Shaping a nanobody against an archaeal winged helix protein

The target is an ArnR1-like winged helix-turn-helix domain-containing protein from unclassified Candidatus Bathyarchaeota, and the sequence may cover just one domain. The site is a mostly helical surface that mixes hydrophobic and polar side chains.

Target sequence: MIEEKDPINSAVLVSKRSRLEIYLDVLQAIANGTSKATRIMYSANLSWKPLKETLTFLTEKGLIEVKKSRKSKRYYITPKGLRVLEYFKKLQEKIFSSS

Starting nanobody: EVQLVESGGGLVQAGDSLRLSCTASGRTSNIYIMAWFRQAPGKEREFVSVIRLEYGSTDYADSVRGRFSISADSAKNTVYLQMNSLKPEDTAVYYCAVGQSFLSLLVSRESRYNHWGQGTQVTVSS

Co-folded model of the target and the binder:
């Protein structure tokens, strides 16, 4: 029987957030009213590079929109983005409901 | 930043009950799950119980199912762990943890939790 292995193998078995999970965490942070990238980064527990990639992806798919002013970018959820969040909320209710 | 304060630990005898509480404060708007983990001396920290705050659904480690009950007061961002029929093997430091990920999957894994309390000692003597 294979006993517990070296730390590298253990770390590979430890689950990390998938790309989908990251997208949804960022999308939900924006839906909750977090509009500045530095605040979204903190709220979604991301570093800058994956945050930038995620914001680009979500914008390209029409789930969020960016509004620029003189000195800032702000990100806002779209109706499509809200629907995506709602579908995942309903899916989780069906999976995790005790009834 | 989220701050977690556990309380309710202590020394009890086998068969006794204890109730732990944990209150989250600070930026609590995106807390989706609250959980208890425990670490016995010389062992790795292990999952005990979780509640999904939006849905009220709960899960338990097999070793505590039927004896422990998790509940929440969502208005106060407080989670409770009612521990009944305590056994010496329940002796551990109990940690409160919160998860801020929208998808509440794989909730027994420590990597799902962003903030951790400092722990409260529970000692069960025979």
């Amino acid at each position: 029987m294979i006993e517990e292995k070296d730390p590298i193998n253990s770390a590979v078995l430890v689950s990390k957030r998938s790309r989908l999970e990251i997208y949804l965490d960022v999308l939900q942070a924006i839906a909750n009213g977090t509009s500045k990238a530095t605040r979204i980064m903190y709220s979604a527990n991301l570093s800058w590079k994956p945050l930038k990639e995620t914001l680009t992806f979500l914008t390209e798919k029409g789930l969020i929109e960016v509004k620029k002013s003189r000195k800032s970018k702000r990100y806002y959820i779209t109706p499509k983005g809200l629907r995506v969040l709602e579908y995942f909320k309903k899916l989780q209710e069906k999976i995790f409901s005790s009834s | 930043e989220v701050q977690l304060v556990e309380s309710g630990g202590g020394l009890v005898q086998a068969g006794d009950s204890l109730r732990l509480s944990c209150t989250a404060s600070g930026r609590t708007s995106n807390i989706y799950i609250m959980a208890w983990f425990r670490q016995a001396p010389g062992k790795e920290r292990e999952f005990v119980s979780v509640i999904r705050l939006e849905y009220g659904s709960t899960d338990y480690a097999d070793s505590v199912r039927g004896r422990f009950s998790i509940s929440a007061d969502s208005a106060k961002n407080t989670v409770y762990l009612q521990m009944n029929s305590l056994k010496p093997e329940d002796t551990a430091v109990y940690y409160c943890a919160v998860g801020q990920s929208f998808l509440s999957l794989l909730v027994s894994r420590e990597s799902r939790y962003n903030h951790w309390g400092q722990g409260t000692q529970v000692t069960v003597s025979s």

Residues are numbered sequentially along each chain, with no antibody numbering scheme. Every structure and binding outcome here is computed rather than measured. Each design modifies the current lead, which begins as the starting nanobody.

Does R27L+L103I leave binding intact? Yes, predicted binding is essentially untouched, and the lead stays. In CDR1, leucine removes a positive charge near the target's R39 but finds no steady partner. In CDR3, isoleucine keeps leucine's contacts with target E21 and L24 and trades Q92 for F88. Hydrogen bonds to target S43 and D25 are lost elsewhere, perhaps offsetting any benefit.

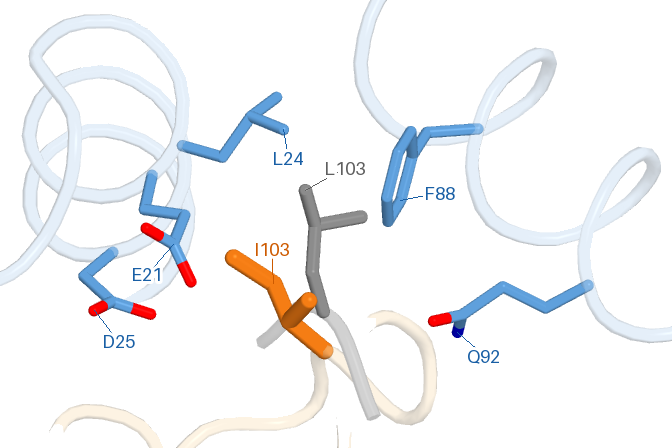
L103I beside target E21, L24, F88 and Q92, with the old side chain gray, the new one orange and target residues blue. Only one of the repeated predictions is pictured each time, with dashes for its possible hydrogen bonds; only those that persist from model to model count as bonds in the text.

Is Q100N+R109P a downgrade from the current lead? Yes, a predicted downgrade. These CDR3 residues only graze the target, Q100 at D25 and N45, and R109 at S15. The variant cannot be placed reliably, which such light contacts do not explain, though proline may constrain the loop.

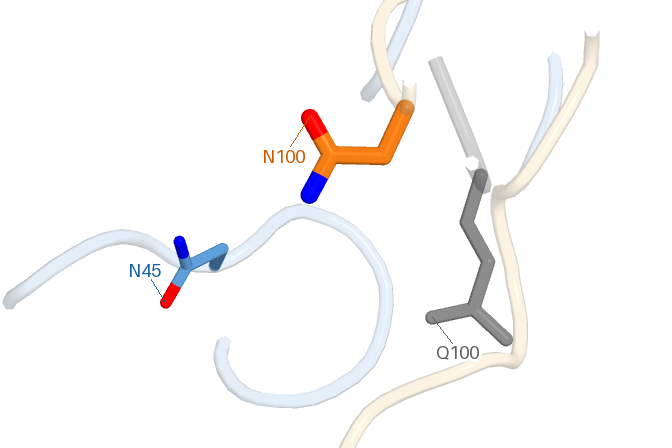
Q100N near target N45.

Is S101M+F102I a poorer binder than the current lead? Yes, it is predicted to be poorer. In the lead's CDR3, S101 hydrogen-bonds to target D25, while F102 nestles among L24, Q28, L85, F88 and K89. Methionine lacks serine's hydroxyl and isoleucine lacks the broad ring, so either could explain why no dependable complex emerges.

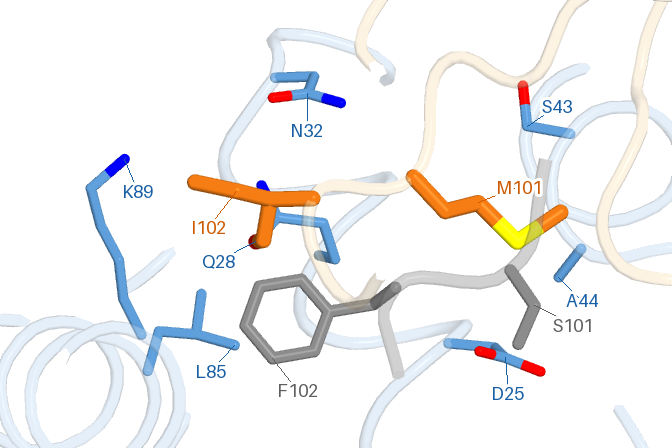
S101M+F102I with target D25, Q28, S43, L85 and K89.

Gain, loss or no change from Y32G+R112D? A predicted loss. Y32 in CDR1 only brushes target Q28, but R112 in CDR3 forms a salt bridge with E21. Aspartate would set acid against acid, and glycine may loosen CDR1, although the variant's placement is too uncertain to confirm either.

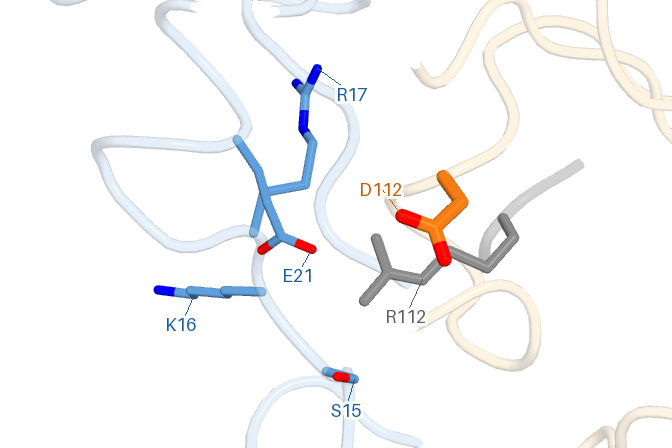
R112D near target S15, K16, R17 and E21.

Does Y55F+S104V hurt binding? No, it is predicted to help, and this design becomes the current lead. Without its hydroxyl, the CDR2 ring at 55 still lies against target Q92 and E93 and also reaches K89. Valine in CDR3 keeps the backbone hydrogen bond to Q92 and adds contact with target F96. Extra nonpolar contact plausibly outweighs the loss of a hydrogen bond from the binder's N30 to S43.

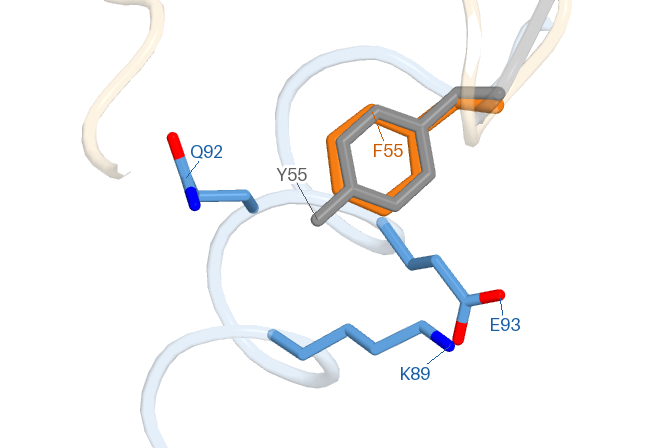
Y55F beside target K89, Q92 and E93.

What is the expected outcome of S29T+F55G? Binding is likely impaired. Neither serine nor threonine at CDR1 position 29 holds a steady contact, while glycine at 55 gives up the ring's contacts with target K89, Q92 and E93. The binder's E54 also ends up near the like-charged E93. New hydrogen bonds from N30 to target N32 and S43 apparently cannot compensate.

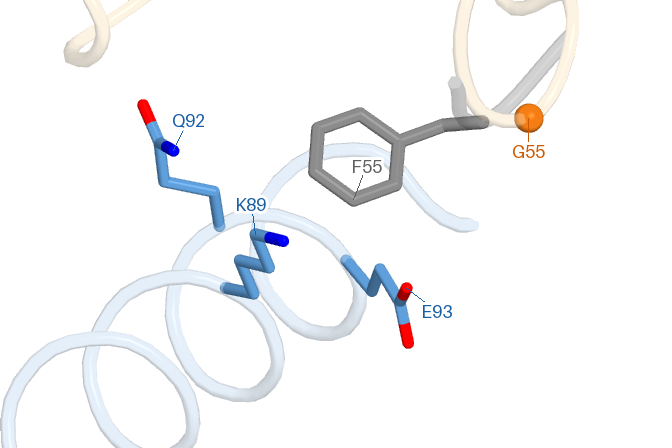
F55G beside target K89, Q92 and E93.

Does I33A+S111D leave binding intact? Yes, and the prediction improves, making this the current lead. CDR1 position 33 has no steady target contact before or after, and CDR3 position 111 shifts from grazing target S15 to grazing K16. Aspartate may suit that lysine, but the binder's R27 also approaches the like-charged R39, and the contacts do not really explain the gain.

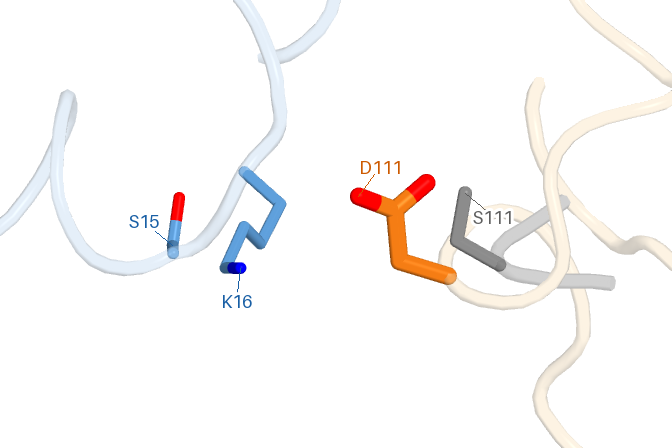
S111D near target S15 and K16.

Should V104S+N114G count as a downgrade? Yes, a large predicted one. Serine at 104 retains the backbone bond to target Q92 but loses valine's contact with F96. Glycine at CDR3 position 114 drops a faint contact with N45, and the framework's E1 loses its bond to target Y42. This fits a preference for valine at 104 without isolating it.

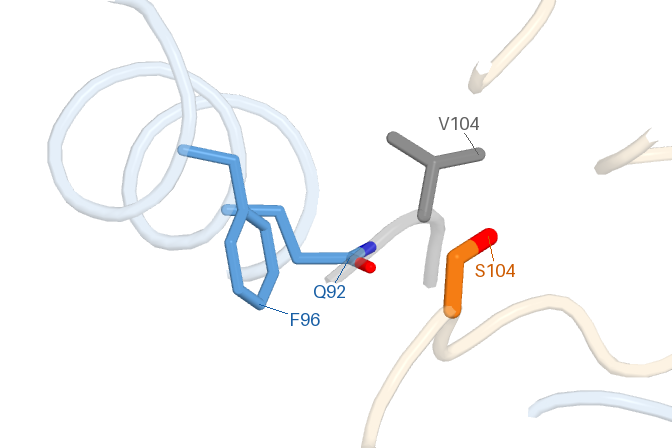
V104S beside target Q92 and F96.

Is S101R+L105F a poorer binder? Yes, far poorer in the prediction, with no trustworthy placement. S101 donates a hydrogen bond to target D25, and L105, also in CDR3, rests on F96. Arginine could in principle pair with the acid and phenylalanine with the ring, but both are bulkier and may not fit.

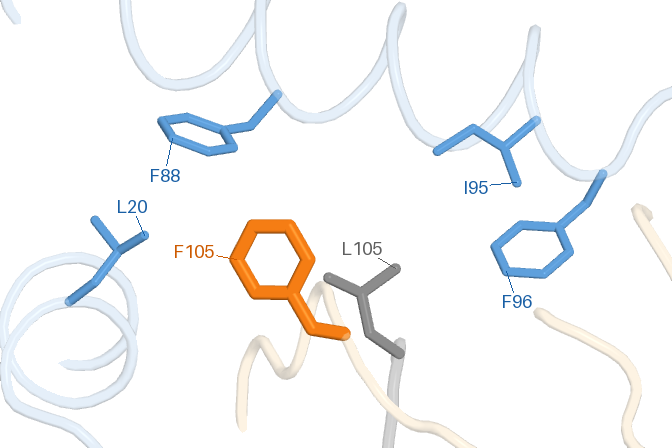
L105F among target L20, F88, I95 and F96.

Gain, loss or no change from N30T+F102N? A large predicted loss, with the binding geometry unresolved. N30 in CDR1 only skims target S43 in this lead. The likelier cause is position 102, where a small polar amide replaces a ring seated against target L24, L85 and F88.

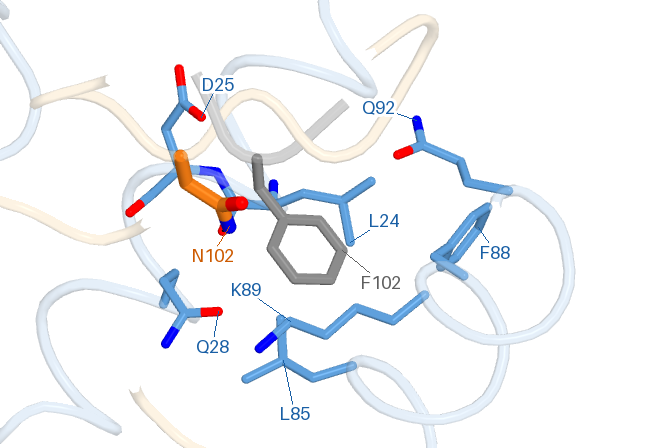
F102N among target L24, Q28, L85, F88 and K89.

Does N30I+L105G hurt binding? Yes, it is predicted to hurt badly. Isoleucine at 30 trades a light touch on target S43 for light touches on Q28 and N32. Glycine at 105 scarcely reaches target F96, and the binder's F55 and V104 lose contact with that ring too. Uncovering F96 probably costs more than a new contact between the binder's E54 and K89 returns.

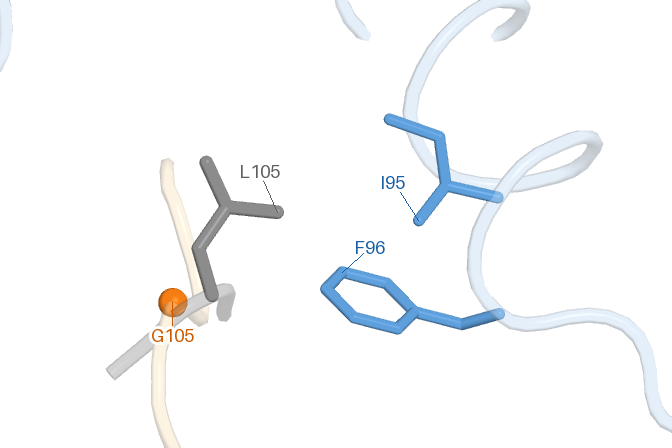
L105G beside target I95 and F96.

What should we expect from S57G+F102G? Binding is likely much impaired, and the complex cannot be modelled with confidence. S57 in CDR2 lies against target F96, and F102 fills the patch around L24, L85 and F88. Glycines strip away both side chains, presumably leaving gaps and floppier loops.

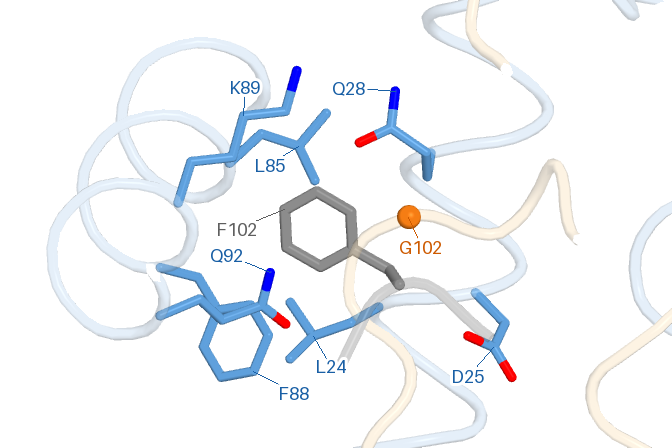
F102G among target L24, Q28, L85, F88 and K89.

Does R52S+F55I leave binding intact? No, predicted binding is severely impaired. In the lead's CDR2, R52 leans on target F96, and F55 spans Q92, E93 and F96. Short serine and branched isoleucine may not cover the same helix face, though no reliable structure shows this.

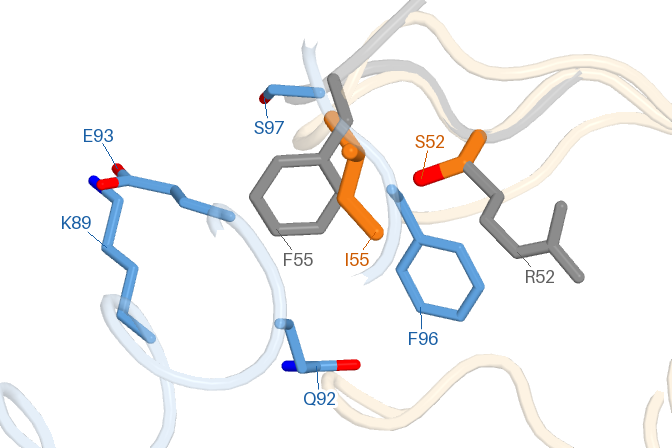
R52S+F55I laid onto the earlier design's pose, near target K89, Q92, E93 and F96.

Is L103E+L105T a downgrade? Yes, a steep predicted downgrade, with no credible docking. L103 sits against target E21, L24 and Q92, so glutamate would bring a negative charge beside both an acid and a hydrophobic side chain. Threonine at 105 would offer F96 less nonpolar surface than leucine does.

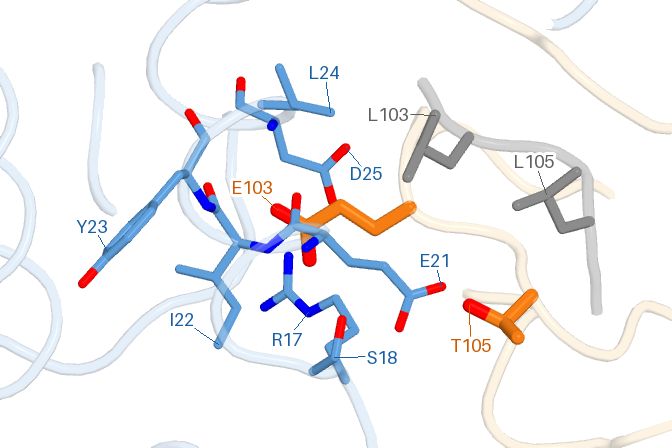
L103E+L105T laid onto the earlier design's pose, near target R17, E21, L24 and D25.

Is F102V+L105M a poorer binder? Yes, it is predicted to be much poorer. Valine keeps the backbone bonds to target D25 and Q92 and still meets L24 and Q28, but no longer reaches L85, F88 or K89. Methionine keeps F96 and adds Q92 and I95. That points to the missing ring as the main cost, and suggests the backbone bonds alone are insufficient.

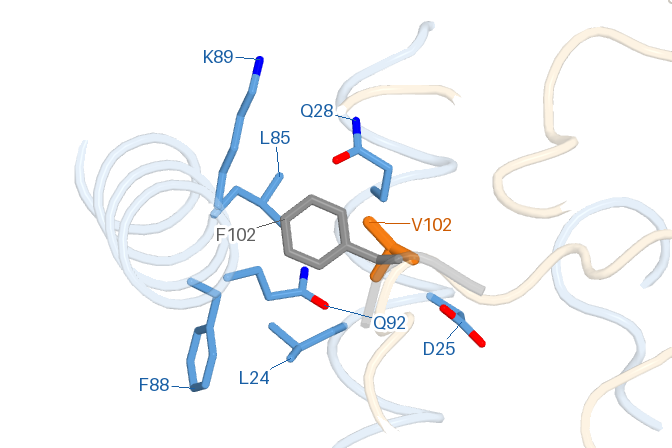
F102V among target L24, D25, L85, F88 and Q92.

Gain, loss or no change from S29D+S57I? A predicted gain, and this design becomes the current lead. Aspartate at 29 just brushes target N32. Isoleucine at 57 extends serine's contact with F96 to E93 and S97, plausibly covering the helix end better. The binder's Y32, E54 and L103 pick up Q28, K89 and F88 respectively, while F55 leaves Q92 and F96 and E1 loses its bond to Y42.

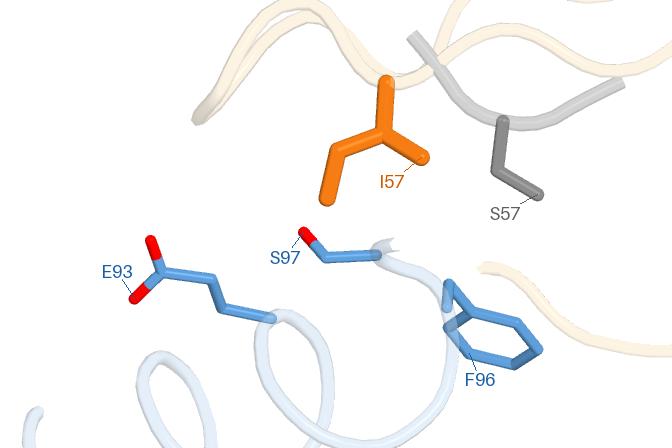
S57I beside target E93, F96 and S97.

Does R52I+E54K hurt binding? Yes, heavily in the prediction, and the variant has no convincing placement. In the lead's CDR2, R52 rests on target F96 and E54 lies against K89. Isoleucine lacks arginine's reach, and lysine would face another lysine, so both could contribute.

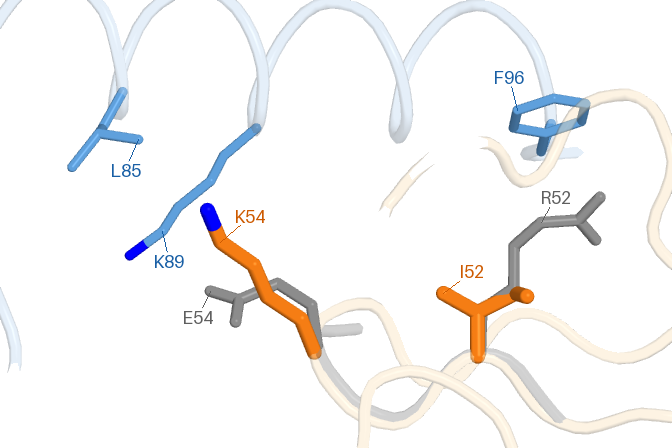
R52I+E54K laid onto the earlier design's pose, near target L85, K89 and F96.

What is the expected outcome of F55E+S101T? Binding is likely much impaired, and its geometry is uncertain. Glutamate replaces a ring lying on target K89 and E93, where it might attract the first but repel the second. Threonine keeps a hydroxyl for D25, but its extra methyl may crowd the spot.

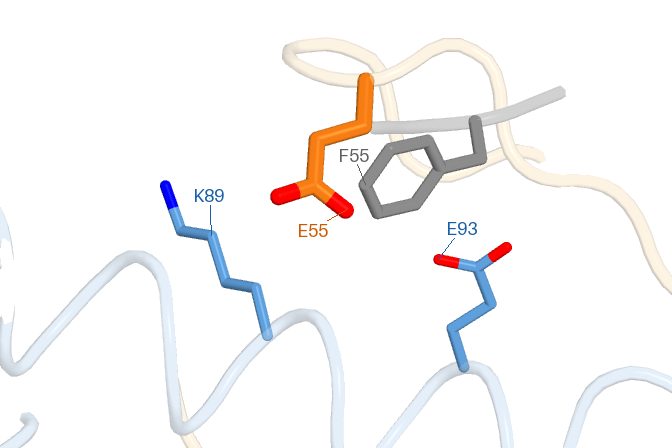
F55E beside target K89 and E93.

The best design overall carries S29D+I33A+Y55F+S57I+S104V+S111D. It is predicted to bind far better than the starting nanobody, with moderate confidence in the modelled interface.

Final nanobody: EVQLVESGGGLVQAGDSLRLSCTASGRTDNIYAMAWFRQAPGKEREFVSVIRLEFGITDYADSVRGRFSISADSAKNTVYLQMNSLKPEDTAVYYCAVGQSFLVLLVSREDRYNHWGQGTQVTVSS

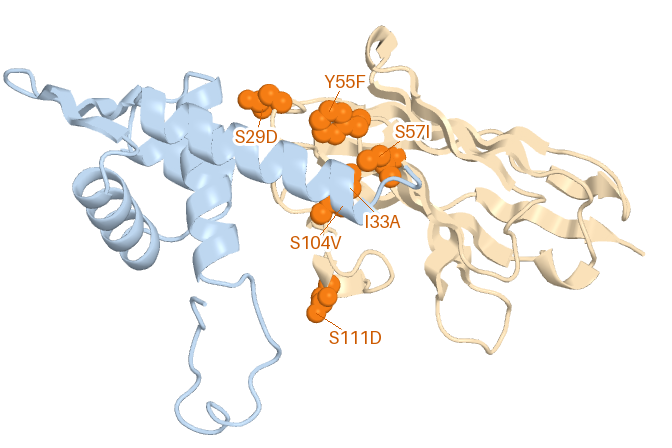
The final complex, with the target pale blue, the binder pale orange and side chains that differ from the start as orange spheres.

So what does this target want? Substitutions came in pairs, so single-position preferences are inferences. The predictions favor a CDR3 anchor with a large aromatic ring at 102 against target L24, L85 and F88, held by backbone bonds to D25 and Q92. Beside it, they favor a small serine at 101 for D25, leucine or isoleucine at 103, and arginine at 112 for E21.

They also favor covering target F96 and its helix, using the binder's R52, I57 and L105, with valine next door at 104 and phenylalanine at 55 along K89 and E93. The predictions argue against shrinking these side chains, replacing the ring at 102, enlarging 101, or placing acids opposite target E21 or E93 and a base opposite K89.